Researcher: How does an antibody grip a helical surface where hydrophobic patches lie among charged side chains? The target is a globin domain-containing protein from Sulfurimonadaceae.

Target: MIPEEHFKNLQKSAPKVAENIHEITERTFTLLFDAHPELKVLFKDVSREYPREFGSAVLALSSLIDRPDKLQLFAVKFKAMHPSVSPEAFGFMFEALLRAMKQVMGLKALPKAINAWDAAITHFREHYL

Starting Fv: VH: QVQLLESGAVLARPGTSVKISCKASGFTLTDYDMHWVKQRPGQGLEWIGGNNADDGSTMYDPKFQGRVTITADTSTSTVFMELSSLRSEDTAVYYCARDDHARFDYWGQGTLVTVSS VL: DIQMTQSPSSLSASVGDRVTITCKASQDVYSQLSWYQQKPEKAPKSLIYYSFLLDDGVPSRFSGSGSGTDYTLTISSLQPEDFATYYCLQLFSSIPTFGGGTKVEIK

Modeller: It has to cover the patches while accommodating the charges. All structures and binding changes here are computed, not measured. Binder residues carry VH or VL, the rest are the target's, and numbering is sequential along each chain.

Researcher: Round one is VH Ala102Val, where the alanine grazes Ser63 and Arg67. Would it hurt binding?

Modeller: No, no real effect is predicted, so it is set aside. Valine and VL Tyr50 settle against Ser63, but VH His101 loses its backbone hydrogen bond there, perhaps an even trade.

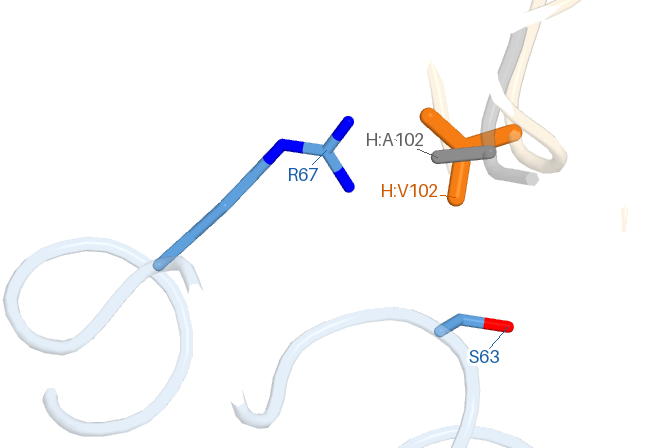
VH Ala102Val near Ser63 and Arg67, with the old side chain gray, the new orange and target residues blue. Throughout, dashed lines are the polar contacts of just the one model drawn; the description keeps to bonds found in a majority of the models.

Researcher: Round two combines VH His101Arg, VH Ala102Val and VH Phe104Leu. The histidine hydrogen-bonds to Gln11 and Ser63; the phenylalanine has no stable target contact. How does binding shift?

Modeller: Upward, in the prediction, and all three enter the running best. Arginine keeps Gln11 and adds a salt bridge to Asp66, despite nearby Arg67. Valine meets Ser63, while leucine makes no steady contact. The bridge plausibly helps, though no mutation can take sole credit.

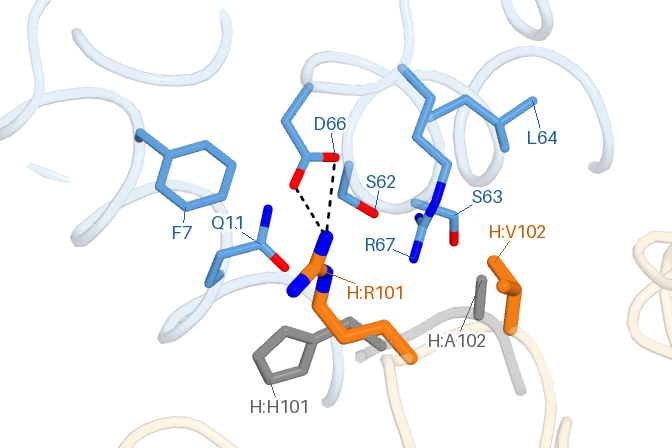
VH His101Arg and VH Ala102Val near Gln11, Ser63, Asp66 and Arg67.

Researcher: Round three is VL Gln32Lys, where glutamine just brushes Leu59. A help, a hindrance or neither?

Modeller: A predicted help, and it is carried forward. Lysine lies against Leu59 and hydrogen-bonds to Ser63, so its hydrocarbon stem and polar tip seem to suit this mixed surface.

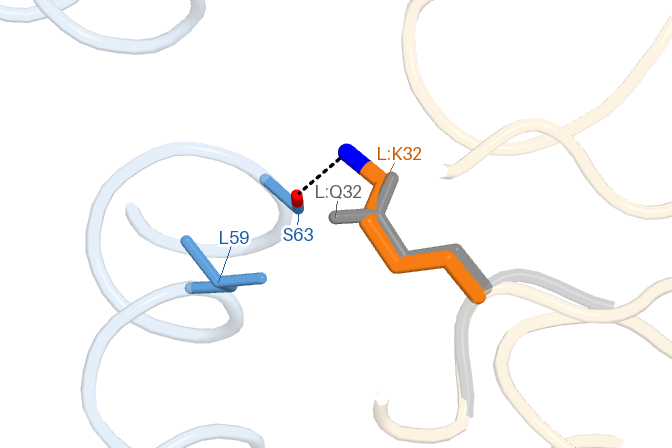
VL Gln32Lys beside Leu59 and Ser63.

Researcher: In round four, VL Phe52Pro replaces a ring resting on Phe74 and Lys77. What does that do?

Modeller: It greatly weakens predicted binding. Proline hardly reaches Lys77, and VL Leu53 loses contact with Lys70. The missing aromatic surface is the likely cause, perhaps compounded by proline's constrained backbone.

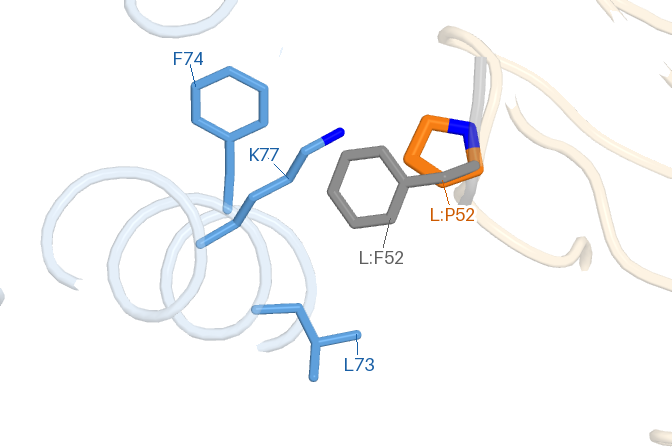
VL Phe52Pro beside Leu73, Phe74 and Lys77.

Researcher: Round five brings VH Arg101Asn, VL Asp28Trp and VL Tyr50Gln. Arginine holds Gln11 and Asp66, aspartate pairs with Arg52, and tyrosine contacts Ala60, Ser63 and Phe74 while hydrogen-bonding to the Ser56 and Ala60 backbone. Would these disrupt binding?

Modeller: Yes, modelled binding falls. Both salt bridges go, although asparagine still bonds to Gln11 and tryptophan covers Glu49, Arg52 and Glu53. Glutamine retains only packing against Ala60. Any of these losses could contribute.

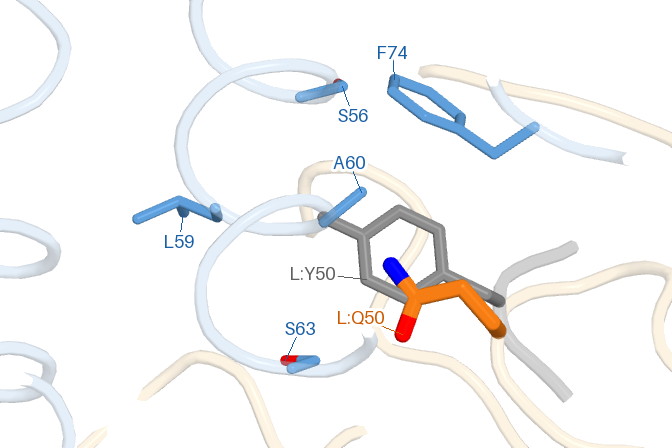
VL Tyr50Gln near Ser56, Ala60, Ser63 and Phe74.

Researcher: Round six tries VH Asp100Thr, VL Tyr30Leu and VL Phe52Tyr. Aspartate pairs with Arg67; tyrosine covers Ile21, Arg52, Gly55 and Leu59; phenylalanine meets Phe74 and Lys77. Would this hurt?

Modeller: Yes, it's predicted to hurt badly. The binder cannot be placed reliably, so there are no contacts to explain why.

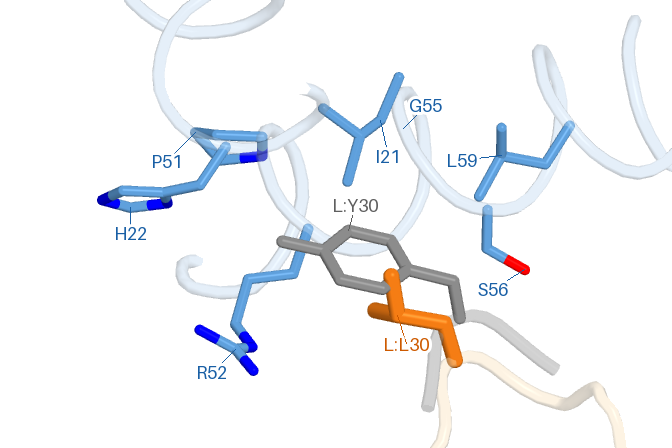
VL Tyr30Leu near Ile21, Arg52, Gly55 and Leu59.

Researcher: Round seven pairs VH Arg101Asn, at the Gln11 and Asp66 contact, with VL Leu54Glu, where the backbone bonds to Lys70. Does binding shift?

Modeller: The prediction shifts far downward. The Gln11 and Lys70 hydrogen bonds survive, but the Asp66 bridge disappears. That loss probably matters, though glutamate's added charge may too.

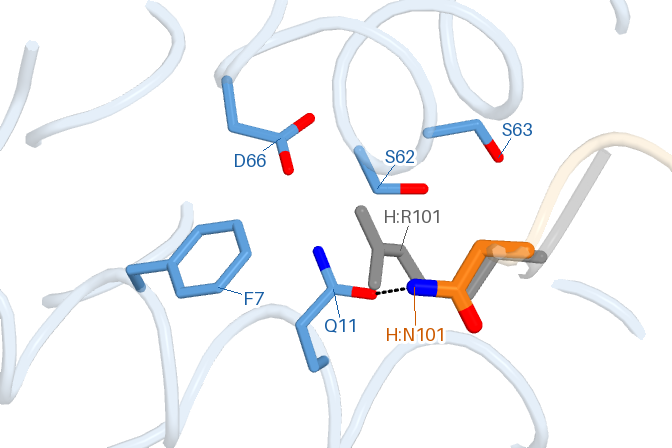
VH Arg101Asn near Gln11, Ser63 and Asp66.

Researcher: Round eight has VL Lys32Val, VL Phe52Ala and VL Leu54Trp. Lysine engages Leu59 and Ser63, phenylalanine Phe74 and Lys77, and leucine Lys70. Your verdict?

Modeller: A large predicted hindrance. Valine only skims Ser56, alanine has no lasting contact, and tryptophan keeps the backbone bond. The binder shifts position and loses the Asp66 bridge, suggesting that light-chain changes can unsettle the heavy chain's grip.

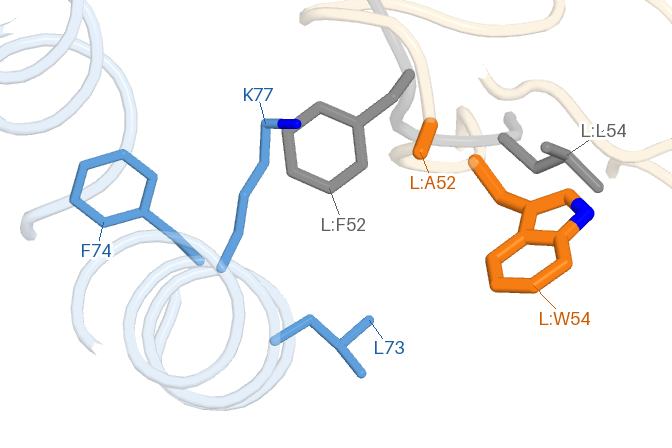
VL Phe52Ala and VL Leu54Trp near Leu73, Phe74 and Lys77.

Researcher: Round nine makes VL Ser31Gly and VL Asp56Asn, at residues now only brushing the target's Ser56 and Lys70, respectively. What happens to binding?

Modeller: It is predicted to strengthen, and both join the running best. The contacts remain just as faint and don't explain the gain.

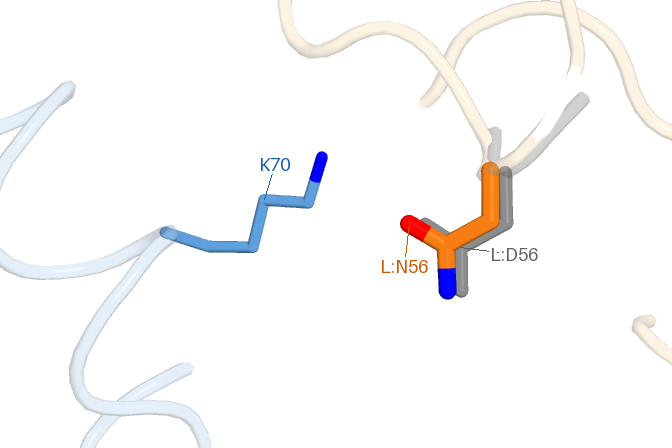
VL Asp56Asn beside Lys70.

Researcher: Round ten tries VL Leu53Gln and VL Asn56Tyr. Leucine nestles among Leu64, Lys70 and Leu73, while asparagine grazes Lys70. Would they disrupt binding?

Modeller: Yes, severely, by prediction. Glutamine contacts Lys70 and bonds to its backbone but leaves both target leucines. Tyrosine finds no steady partner, and VL Lys32 loses Leu59. A hydrogen bond seems poor compensation for hydrophobic packing, although neither mutation is isolated.

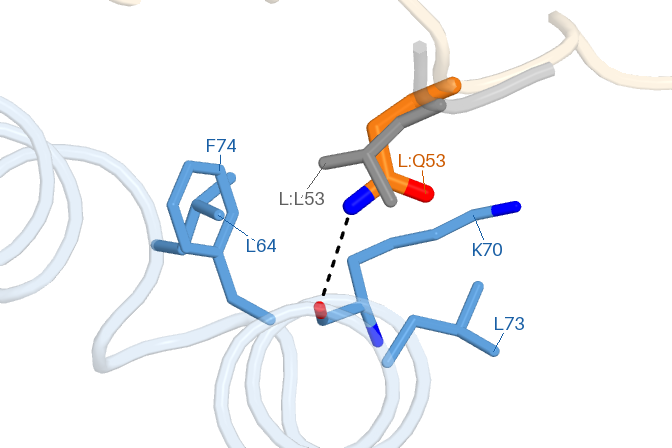
VL Leu53Gln among Leu64, Lys70, Leu73 and Phe74.

Researcher: Round eleven combines VH Arg101Gln, VL Asp28Trp and VL Phe52Ile, at the residues pairing with Asp66, pairing with Arg52 and covering Phe74. Would they hurt?

Modeller: Yes, a large loss is expected. Glutamine scarcely reaches Gln11, tryptophan touches Arg52 without a salt bridge, and isoleucine only skims Lys77. Hydrogen bonds to Ser56 also go, so the damage may be shared.

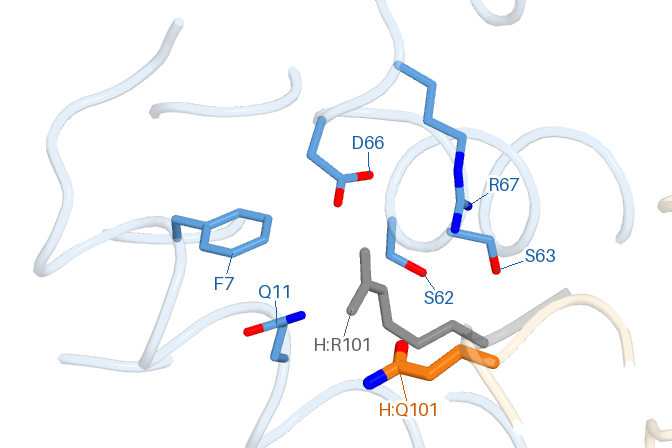
VH Arg101Gln near Gln11, Asp66 and Arg67.

Researcher: Round twelve is VL Tyr50Lys. Tyrosine now lies against Leu59, Ala60, Ser63 and Phe74, bonding to the Ser56 and Ala60 backbone. How does binding shift?

Modeller: Sharply downward in the model, with no trustworthy bound arrangement. Presumably a flexible, charged chain cannot replace a ring that both packs and positions a hydroxyl.

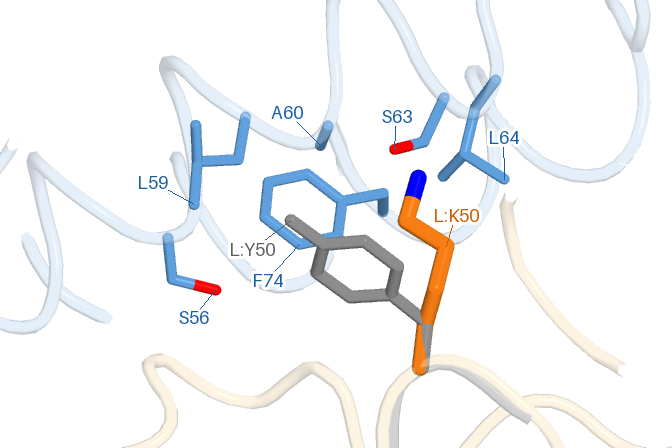
VL Tyr50Lys, laid onto the earlier design's pose, near Ser56, Leu59, Ala60 and Phe74.

Researcher: Round thirteen is VL Phe52Gln, replacing the ring on Phe74 and Lys77. Help, hindrance or neither?

Modeller: A major hindrance, as computed. Glutamine hydrogen-bonds to Lys77 but abandons Phe74, and some contacts with Gln11, Ser56 and Leu59 vanish elsewhere. The ring may steady the wider interface.

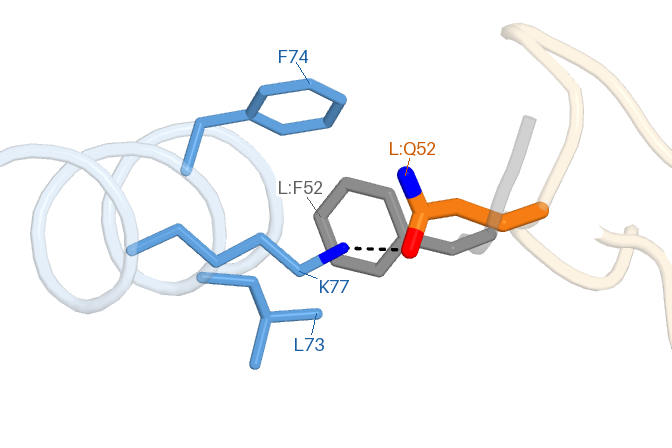
VL Phe52Gln beside Leu73, Phe74 and Lys77.

Researcher: Round fourteen is VH Asp100Glu. Aspartate holds Arg67 through a salt bridge and a backbone hydrogen bond. What does the mutation do?

Modeller: It weakens predicted binding greatly. Both interactions persist, so the contacts give no explanation; the extra methylene might strain the fit.

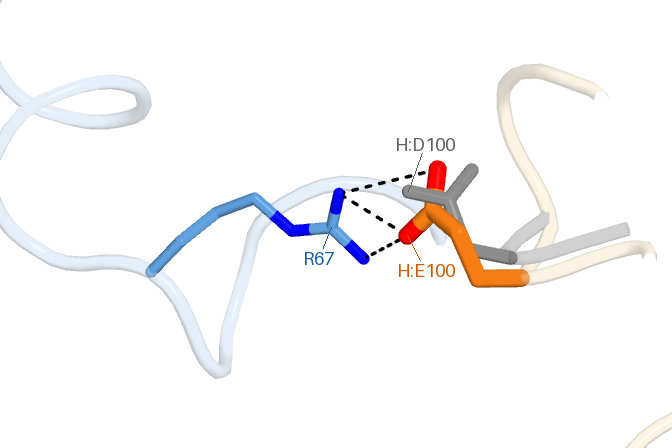
VH Asp100Glu beside Arg67.

Researcher: Round fifteen is VL Tyr30Trp. Tyrosine covers Ile21, Arg52, Gly55 and Leu59, with a backbone bond to Ser56. Would it disrupt binding?

Modeller: Yes, modelled binding declines. Tryptophan keeps those contacts and adds His22, but VL Lys32 loses Leu59. The larger ring may disturb its neighbour.

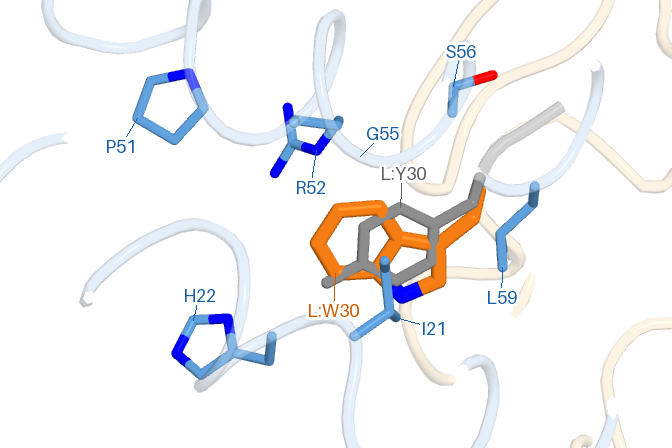
VL Tyr30Trp near Ile21, His22, Arg52 and Leu59.

Researcher: Round sixteen is VH Arg101Ser, replacing the partner of Gln11 and Asp66. Would it hurt?

Modeller: Yes, it's predicted to hurt greatly. Serine loses both partners and merely brushes Ser63 and Arg67. As a lone mutation, it supports the idea that arginine's reach and charge matter here.

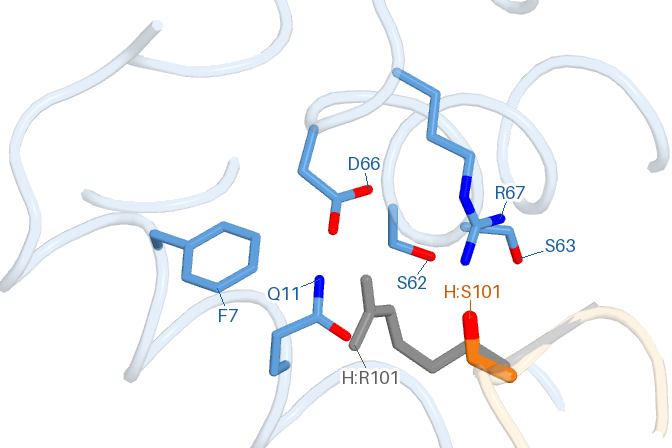
VH Arg101Ser near Gln11, Ser63, Asp66 and Arg67.

Researcher: Which design is best overall?

Modeller: The one from round nine, with a confidently modelled interface and far better predicted binding than the start. It carries VH His101Arg, Ala102Val and Phe104Leu, plus VL Ser31Gly, Gln32Lys and Asp56Asn.

Final Fv: VH: QVQLLESGAVLARPGTSVKISCKASGFTLTDYDMHWVKQRPGQGLEWIGGNNADDGSTMYDPKFQGRVTITADTSTSTVFMELSSLRSEDTAVYYCARDDRVRLDYWGQGTLVTVSS VL: DIQMTQSPSSLSASVGDRVTITCKASQDVYGKLSWYQQKPEKAPKSLIYYSFLLDNGVPSRFSGSGSGTDYTLTISSLQPEDFATYYCLQLFSSIPTFGGGTKVEIK

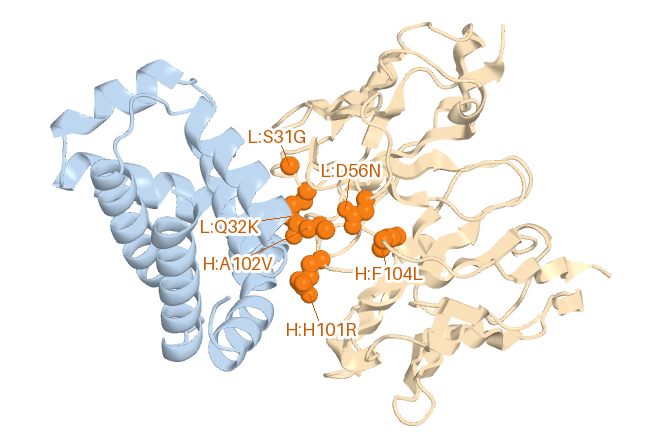
The whole final complex, with the target pale blue, the binder pale orange and side chains that differ from the start as orange spheres.

Researcher: What does this target want from a binder?

Modeller: The predictions favor light-chain rings and hydrophobic side chains over its helices: VL Tyr30 on Ile21 and Leu59, VL Tyr50 around Ala60, VL Phe52 on Phe74, and VL Leu53 against Leu64 and Leu73. VL Phe92, never varied, also covers Ile21 and Leu59. VL Lys32 is preferred to glutamine beside Leu59, though its Ser63 bond is absent from the final model.

They also favor charges of the appropriate length: VH Arg101 reaching Asp66 and Gln11, VH Asp100 pairing with Arg67 and, less certainly, VL Asp28 pairing with Arg52. They argue against shortening VH Arg101 or trading the packing residues for small or flexible polar ones. Even enlarging a residue within its chemical class, at VH Asp100 or VL Tyr30, is predicted to cost binding.